Designing a minibinder against DNA polymerase III subunit chi

A tryptophan on a helix is the landmark of this site on DNA polymerase III subunit chi, part of the replication machinery of Pseudomonadota. The site also offers phenylalanines, prolines, a leucine and loops with accessible backbone groups.

The target sequence: MTRVDFYHLQKQTLEQVLPKLLEKAYSTGKNIKIKVGNEMRVEFINSHLWTFDDTSFIPHGSKKDGFAELQPIWLSSDNDNPNHAALLFLVDGAAVSADDAGAYERIFNIFDGNLETAVEQSRGLWKEFKAAGMETYYWQQEENGRWIQKA

The starting 68-residue minibinder: MAEFPPHEAEIARRVREKEERIDVEALDEAVRRYRREYGRREGYERLAEEYGIDTVDIYLLMRLLARR

Every structure and binding effect here comes from computation, and none is an experimental observation. Each design adds binder mutations to the best design so far, the incumbent, and is compared with it. Mutations carry forward only when their design becomes the incumbent.

On the binder's third helix, Arg40 lies against target Trp50 and Asp54 and hydrogen bonds to the backbone of Leu49 and Ser56. On its fourth, Arg63 touches target Tyr26 and Gly29 and bonds to Asn31 and the Lys30 backbone. What does R40V/R63N do?

Result: Predicted affinity falls, and no reliable pose emerges. The shorter side chains may be unable to reach those partners.

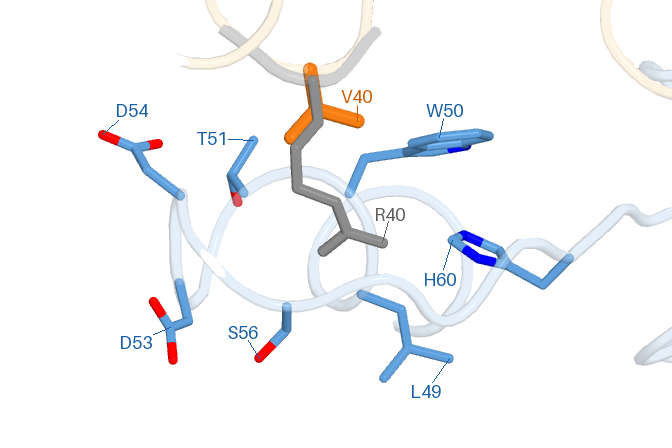
R40V overlaid on the incumbent's pose near target Trp50 and Asp54, with the old side chain gray, the new one orange and target residues blue. Dashes in these pictures mark polar contacts in a single prediction; some don't hold up in repeat predictions, and the text doesn't count them.

Binder Arg14, on the first helix, rests on target Leu70, while Tyr59, on the fourth, meets target Trp50, Pro59 and Pro72. How does R14M/Y59Q fare?

Result: It is predicted to bind more weakly, with its placement uncertain. Losing an aromatic ring among the target's rings is one plausible cause.

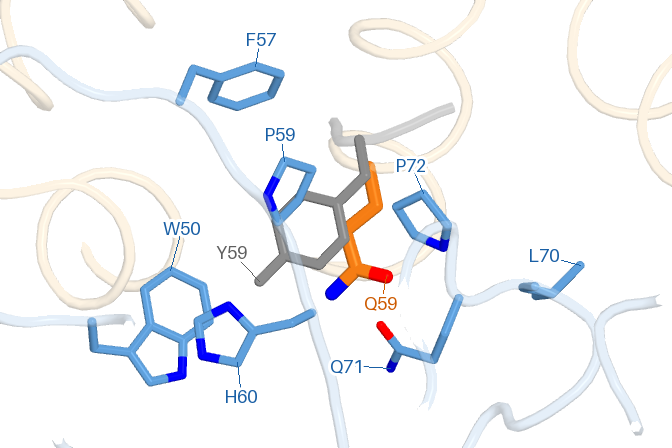
Y59Q overlaid on the incumbent's pose near target Trp50, Pro59 and Pro72.

What about R40K alone, which keeps a positive charge beside target Trp50 and Asp54?

Result: Predicted affinity is about the same, so the incumbent stays. Lysine touches both residues and hydrogen bonds to target Ser56 and the Asp53 backbone, apparently an even trade.

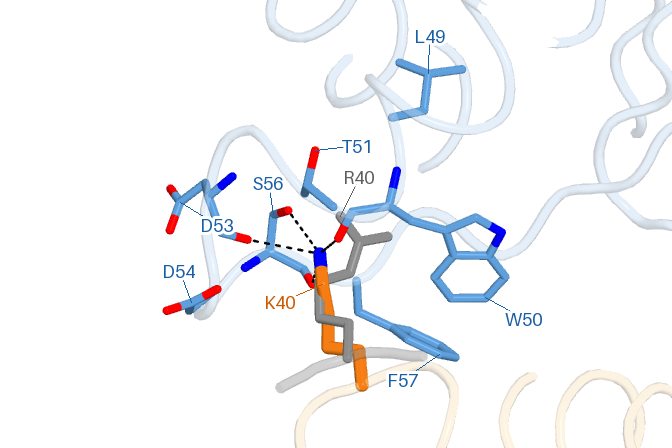
R40K beside target Trp50, Asp53, Asp54 and Ser56.

Binder Tyr44 shares target Trp50 with its helix neighbour Arg40 and also touches target Phe57. What follows from R40Y/Y44M?

Result: Predicted binding is essentially unchanged, and the incumbent stays. Tyr40 lies against Trp50, Met44 has no lasting contact, and binder Arg63 loses its bond to target Lys30. The new ring may offset these losses.

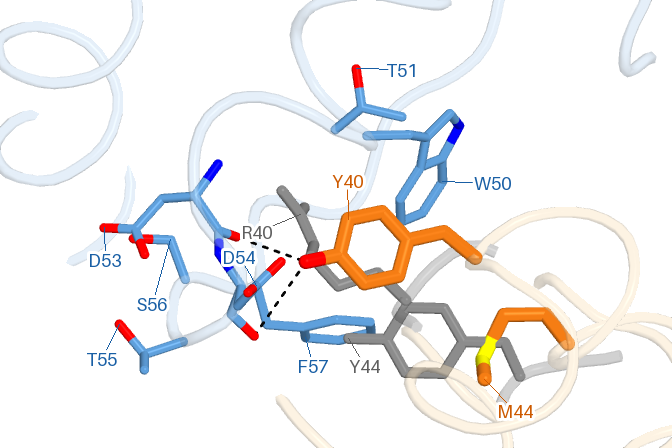
R40Y/Y44M beside target Trp50 and Phe57.

On the fourth helix, binder Val56 sits against target Phe67 and Leu70, and binder Leu60 grazes that same leucine. What happens with V56E/L60F?

Result: The pair is predicted to impair binding and yields no dependable pose. A carboxylate on a hydrophobic patch is probably costly, though the larger ring could also interfere.

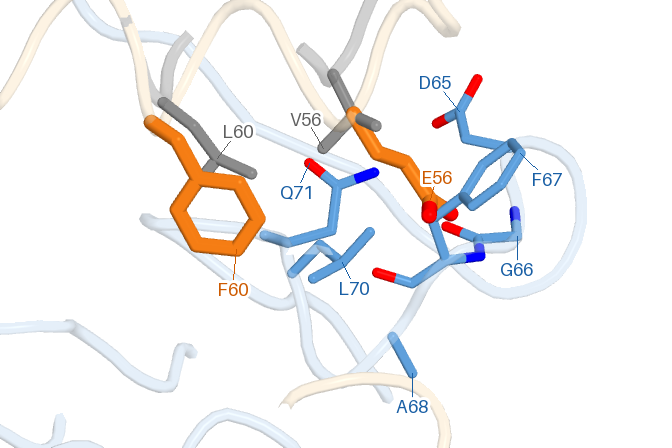
V56E/L60F overlaid on the incumbent's pose near target Phe67 and Leu70.

Binder Arg40 and Tyr59 both touch target Trp50. What if R40N/Y59F shortens one and removes the other's hydroxyl?

Result: Predicted affinity rises sharply, and this becomes the incumbent. Asn40 hydrogen bonds to the Trp50 backbone, Phe59 keeps tyrosine's contacts, and both reach target Phe57, which binder Met62 no longer touches. A wholly nonpolar ring may suit this cluster better, but either mutation could supply the gain.

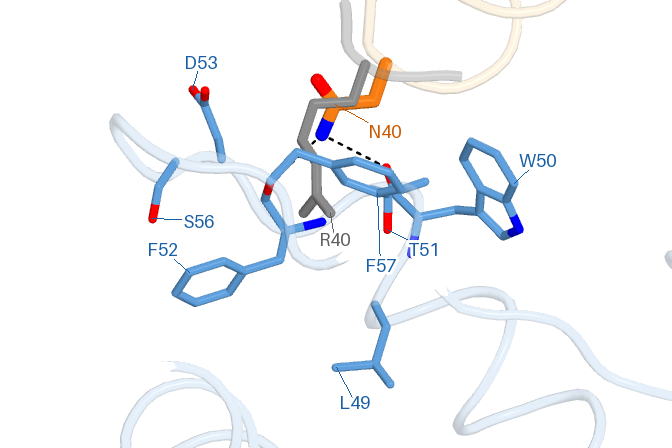
R40N beside target Trp50 and Phe57.

Binder Glu10, on the first helix, has no persistent contact with the target. Does E10M matter?

Result: It is predicted to improve binding and joins the incumbent. Met10 lies against target Glu69 and Leu70, and binder His7 gains contacts with target Glu69 and Asn83. Methionine probably extends the hydrophobic surface while removing a negative charge near Glu69.

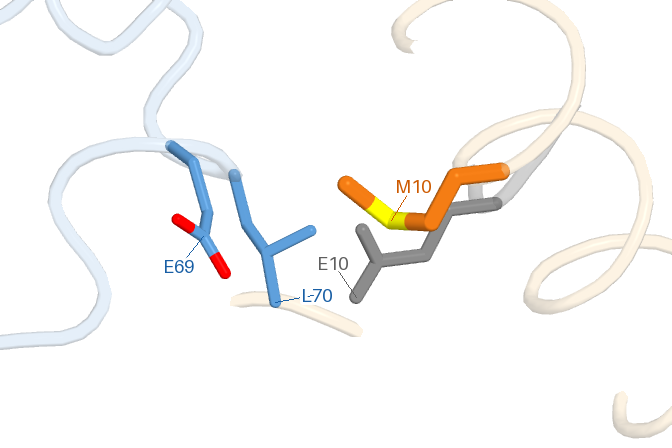
E10M beside target Glu69 and Leu70.

Binder Arg41, on the third helix, touches target Trp50 and forms a salt bridge with target Asp65. With binder Arg14 still on target Leu70, what do you expect of R14M/R41K?

Result: Predicted affinity is far lower, and no trustworthy pose is found. Lysine keeps the charge, so arginine's shape may matter at 41, or the cost may lie at 14.

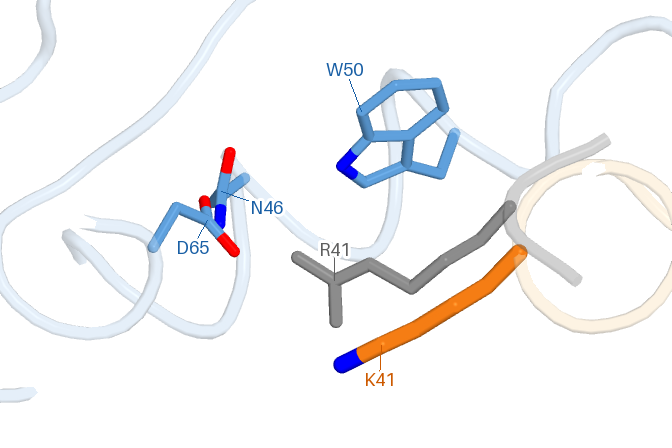
R41K near target Trp50 and Asp65.

Binder Arg67, ending the fourth helix, hydrogen bonds to the backbone of target Gly29. What does R14K/R67K do, conserving charge there and beside target Leu70?

Result: The design is predicted to bind much more weakly. Lys14 still touches Leu70, but Lys67 loses its hold, suggesting that charge alone is insufficient.

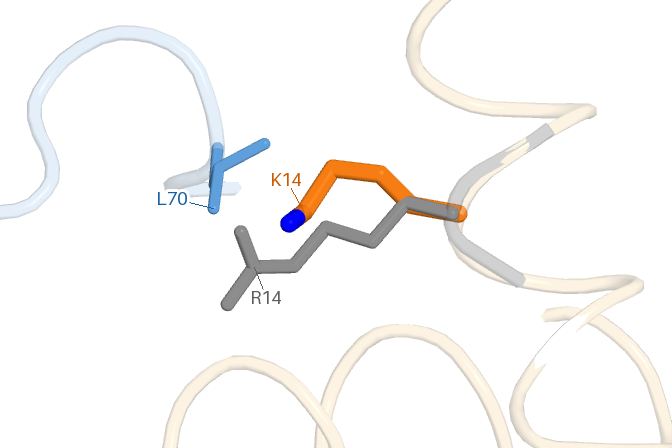
R14K beside target Leu70.

Binder His7, on the first helix, bonds to the target's Glu69 backbone and touches its Asn83 and His84. Binder Phe59 sits among target Trp50, Phe57, Pro59 and Pro72. How does H7D/F59Y compare?

Result: Predicted affinity falls steeply, and the pose shifts. Asp7 makes no stable contact, and Tyr59 keeps only the prolines. Two anchors seem to loosen together.

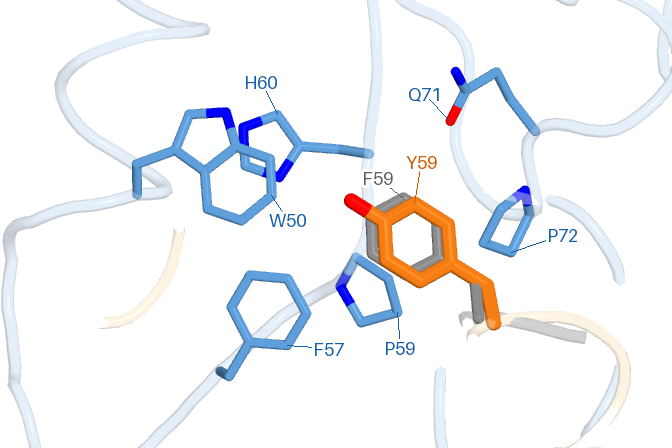
F59Y near target Trp50, Phe57, Pro59 and Pro72.

Binder Tyr44 and Phe59 both lean on target Trp50 and Phe57. What comes of changing both rings with Y44F/F59H?

Result: This is predicted to impair binding severely. Both rings keep their partners, although binder Arg35 loses a backbone bond to target Asp54. Histidine may be too polar for the cluster.

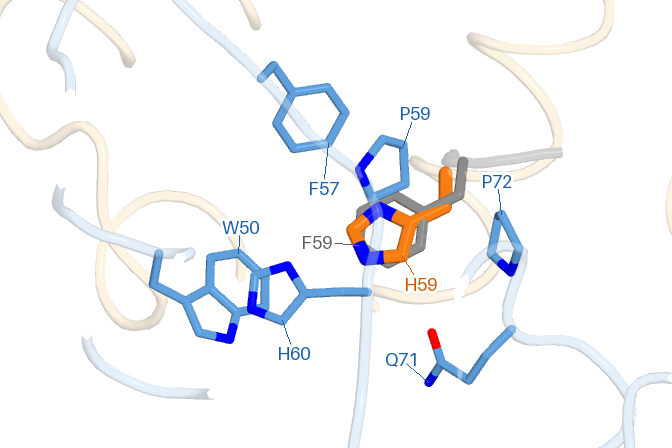
F59H among target Trp50, Phe57, Pro59 and Pro72.

Return to the binder arginines at target Leu70 and Gly29. What does R14H/R67L do?

Result: Predicted affinity is much lower. His14 stays on Leu70, while Leu67, whose side chain cannot hydrogen bond, disengages. The lost bond is again a suspect, but position 14 changes too.

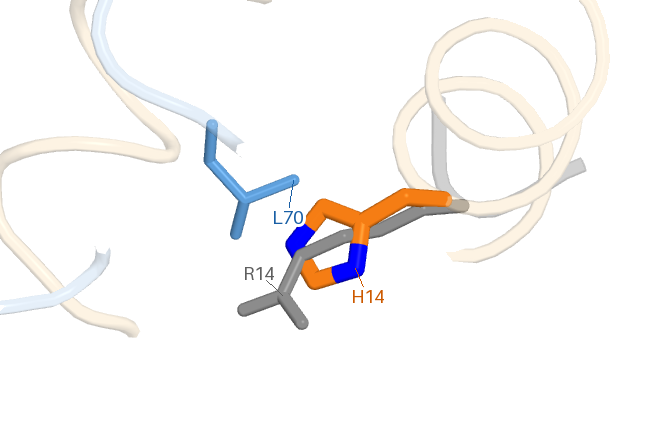
R14H beside target Leu70.

Binder Arg35, on the second helix, bonds to the backbone of target Asp54 and Ser56, and binder Arg63 to target Lys30 and Asn31. What about R35Q/R63M?

Result: Predicted affinity falls a long way, with no convincing pose. The target loops probably favor long hydrogen bond donors.

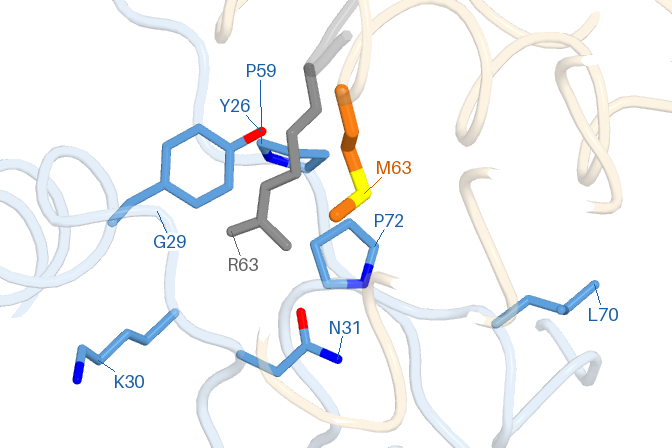
R63M overlaid on the incumbent's pose near target Tyr26, Lys30 and Asn31.

Binder Phe59 occupies the target's ring cluster, and its neighbour Leu60 only brushes target Leu70. How does F59Y/L60F fare?

Result: It is predicted to bind far more weakly. Tyr59 keeps the same partners and Phe60 settles against Leu70, so the contacts do not explain the loss. A buried hydroxyl or crowding might.

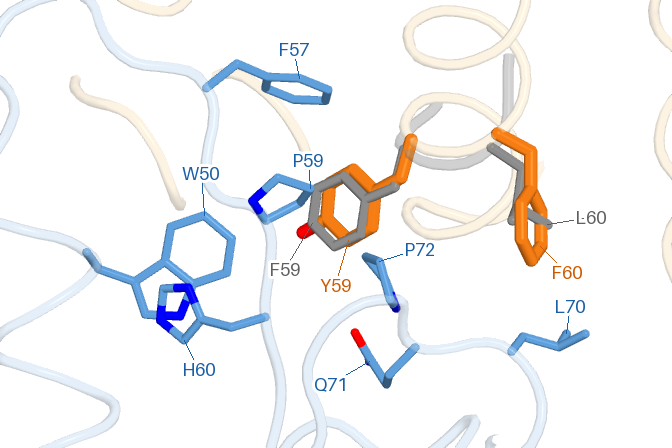
F59Y/L60F near target Trp50, Pro59, Leu70 and Pro72.

Binder Asn40 touches target Trp50 and bonds to its backbone. What does N40F do on its own?

Result: Predicted affinity is lower. Phe40 keeps the contact but loses the hydrogen bond, suggesting that a polar group is useful here.

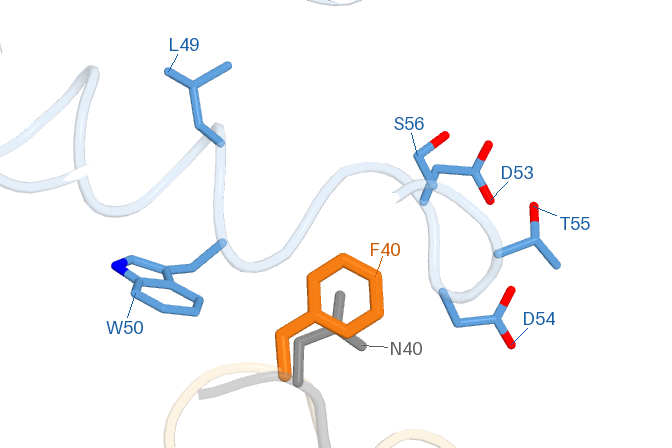
N40F beside target Trp50.

The binder's own Asp54, in a loop, touches target Phe67, while its Leu64, on the fourth helix, has no regular partner. What happens with D54E/L64A?

Result: Predicted affinity is higher, making this the incumbent. Glu54 still touches Phe67 and Ala64 stays out of contact, leaving the gain unexplained.

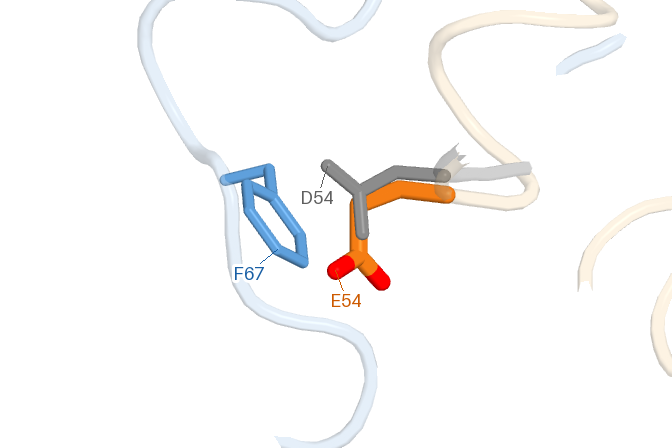
D54E beside target Phe67.

Neither binder Phe4, in a loop, nor binder Thr55, on the fourth helix, consistently meets the target. What do you expect of F4L/T55I?

Result: The design is predicted to bind more tightly and becomes the incumbent. Leu4 remains apart, and Ile55 just grazes target Trp50. Extra nonpolar surface may help, though so light a touch is thin evidence.

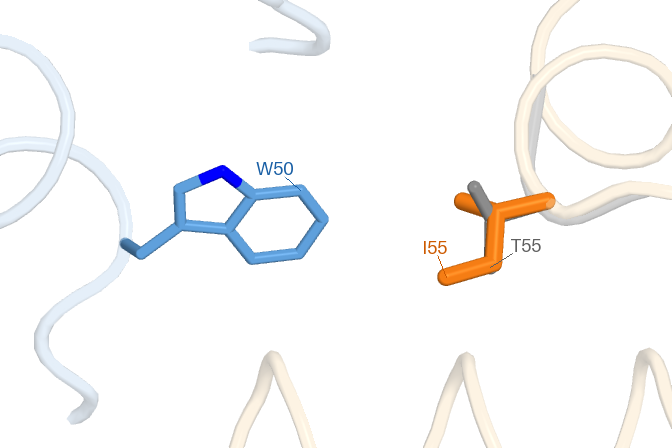
T55I near target Trp50.

Binder Phe59 still sits in the ring cluster, and binder Arg63 bonds to target Gly29, Lys30 and Asn31. What follows from F59W/R63Y?

Result: Predicted affinity falls sharply. Trp59 exchanges target Pro72 for His60, Tyr63 holds only Gly29, and binder Arg67 loses its bond there. The thinner hydrogen bond network or the larger ring could be responsible.

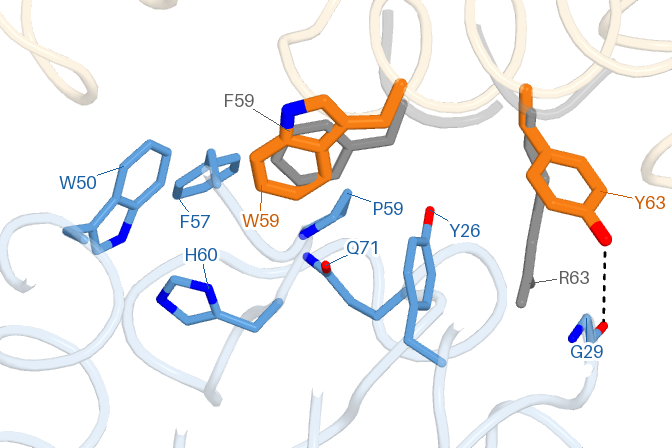
F59W/R63Y near target Gly29, Trp50, Phe57 and His60.

Binder Arg41 spans target Trp50 and Asp65, and binder Leu60 now rests against target Leu70. How does R41N/L60V compare?

Result: It is predicted to impair binding greatly. Asn41 keeps Trp50 but loses the salt bridge, and Val60 scarcely reaches Leu70. Both lost charge and lost reach plausibly contribute.

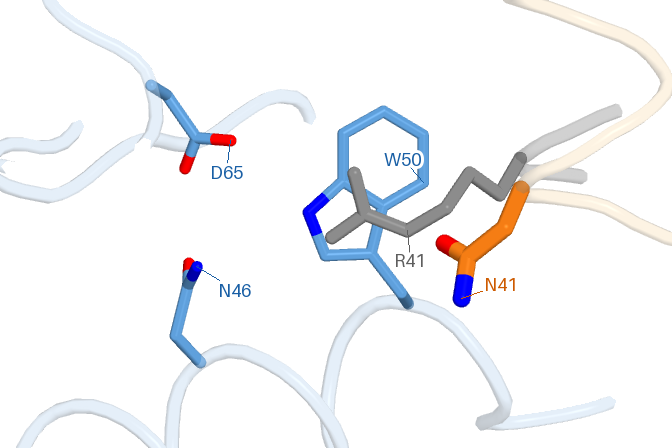
R41N near target Trp50 and Asp65.

The best design overall carries F4L/E10M/R40N/D54E/T55I/Y59F/L64A. It is predicted to bind far more tightly than the start, with a confidently modelled interface.

Its sequence: MAELPPHEAMIARRVREKEERIDVEALDEAVRRYRREYGNREGYERLAEEYGIEIVDIFLLMRALARR

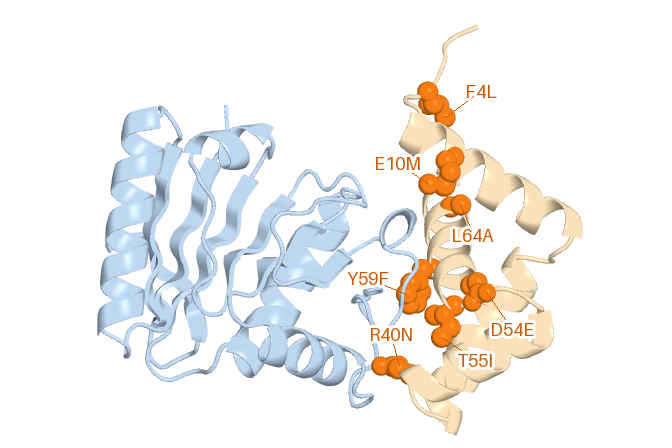
The final complex, with the target pale blue, the binder pale orange and side chains that differ from the start as orange spheres.

What, then, does this target want? The predictions favor a hydrophobic centre, with binder Phe59 among target Trp50, Phe57, Pro59 and Pro72, supported by binder Tyr44 and a small polar Asn40. They favor covering target Leu70 with binder Met10, Ile11, Arg14, Val56 and Leu60, and target Phe67 with binder Glu54 and Val56.

Around that centre they favor polar side chains that reach specific partners: binder Arg41 for target Asp65, binder Arg63 and Arg67 for the target loop from Gly29 to Asn31, and binder His7 for the target's Glu69 backbone.

They disfavor polar or larger side chains at binder position 59, acids at 7 or 56, phenylalanine in place of Asn40, and replacing Leu60 or the arginines at 14, 41, 63 and 67. Apart from N40F, these cautions come from paired mutations, so each position's share remains uncertain.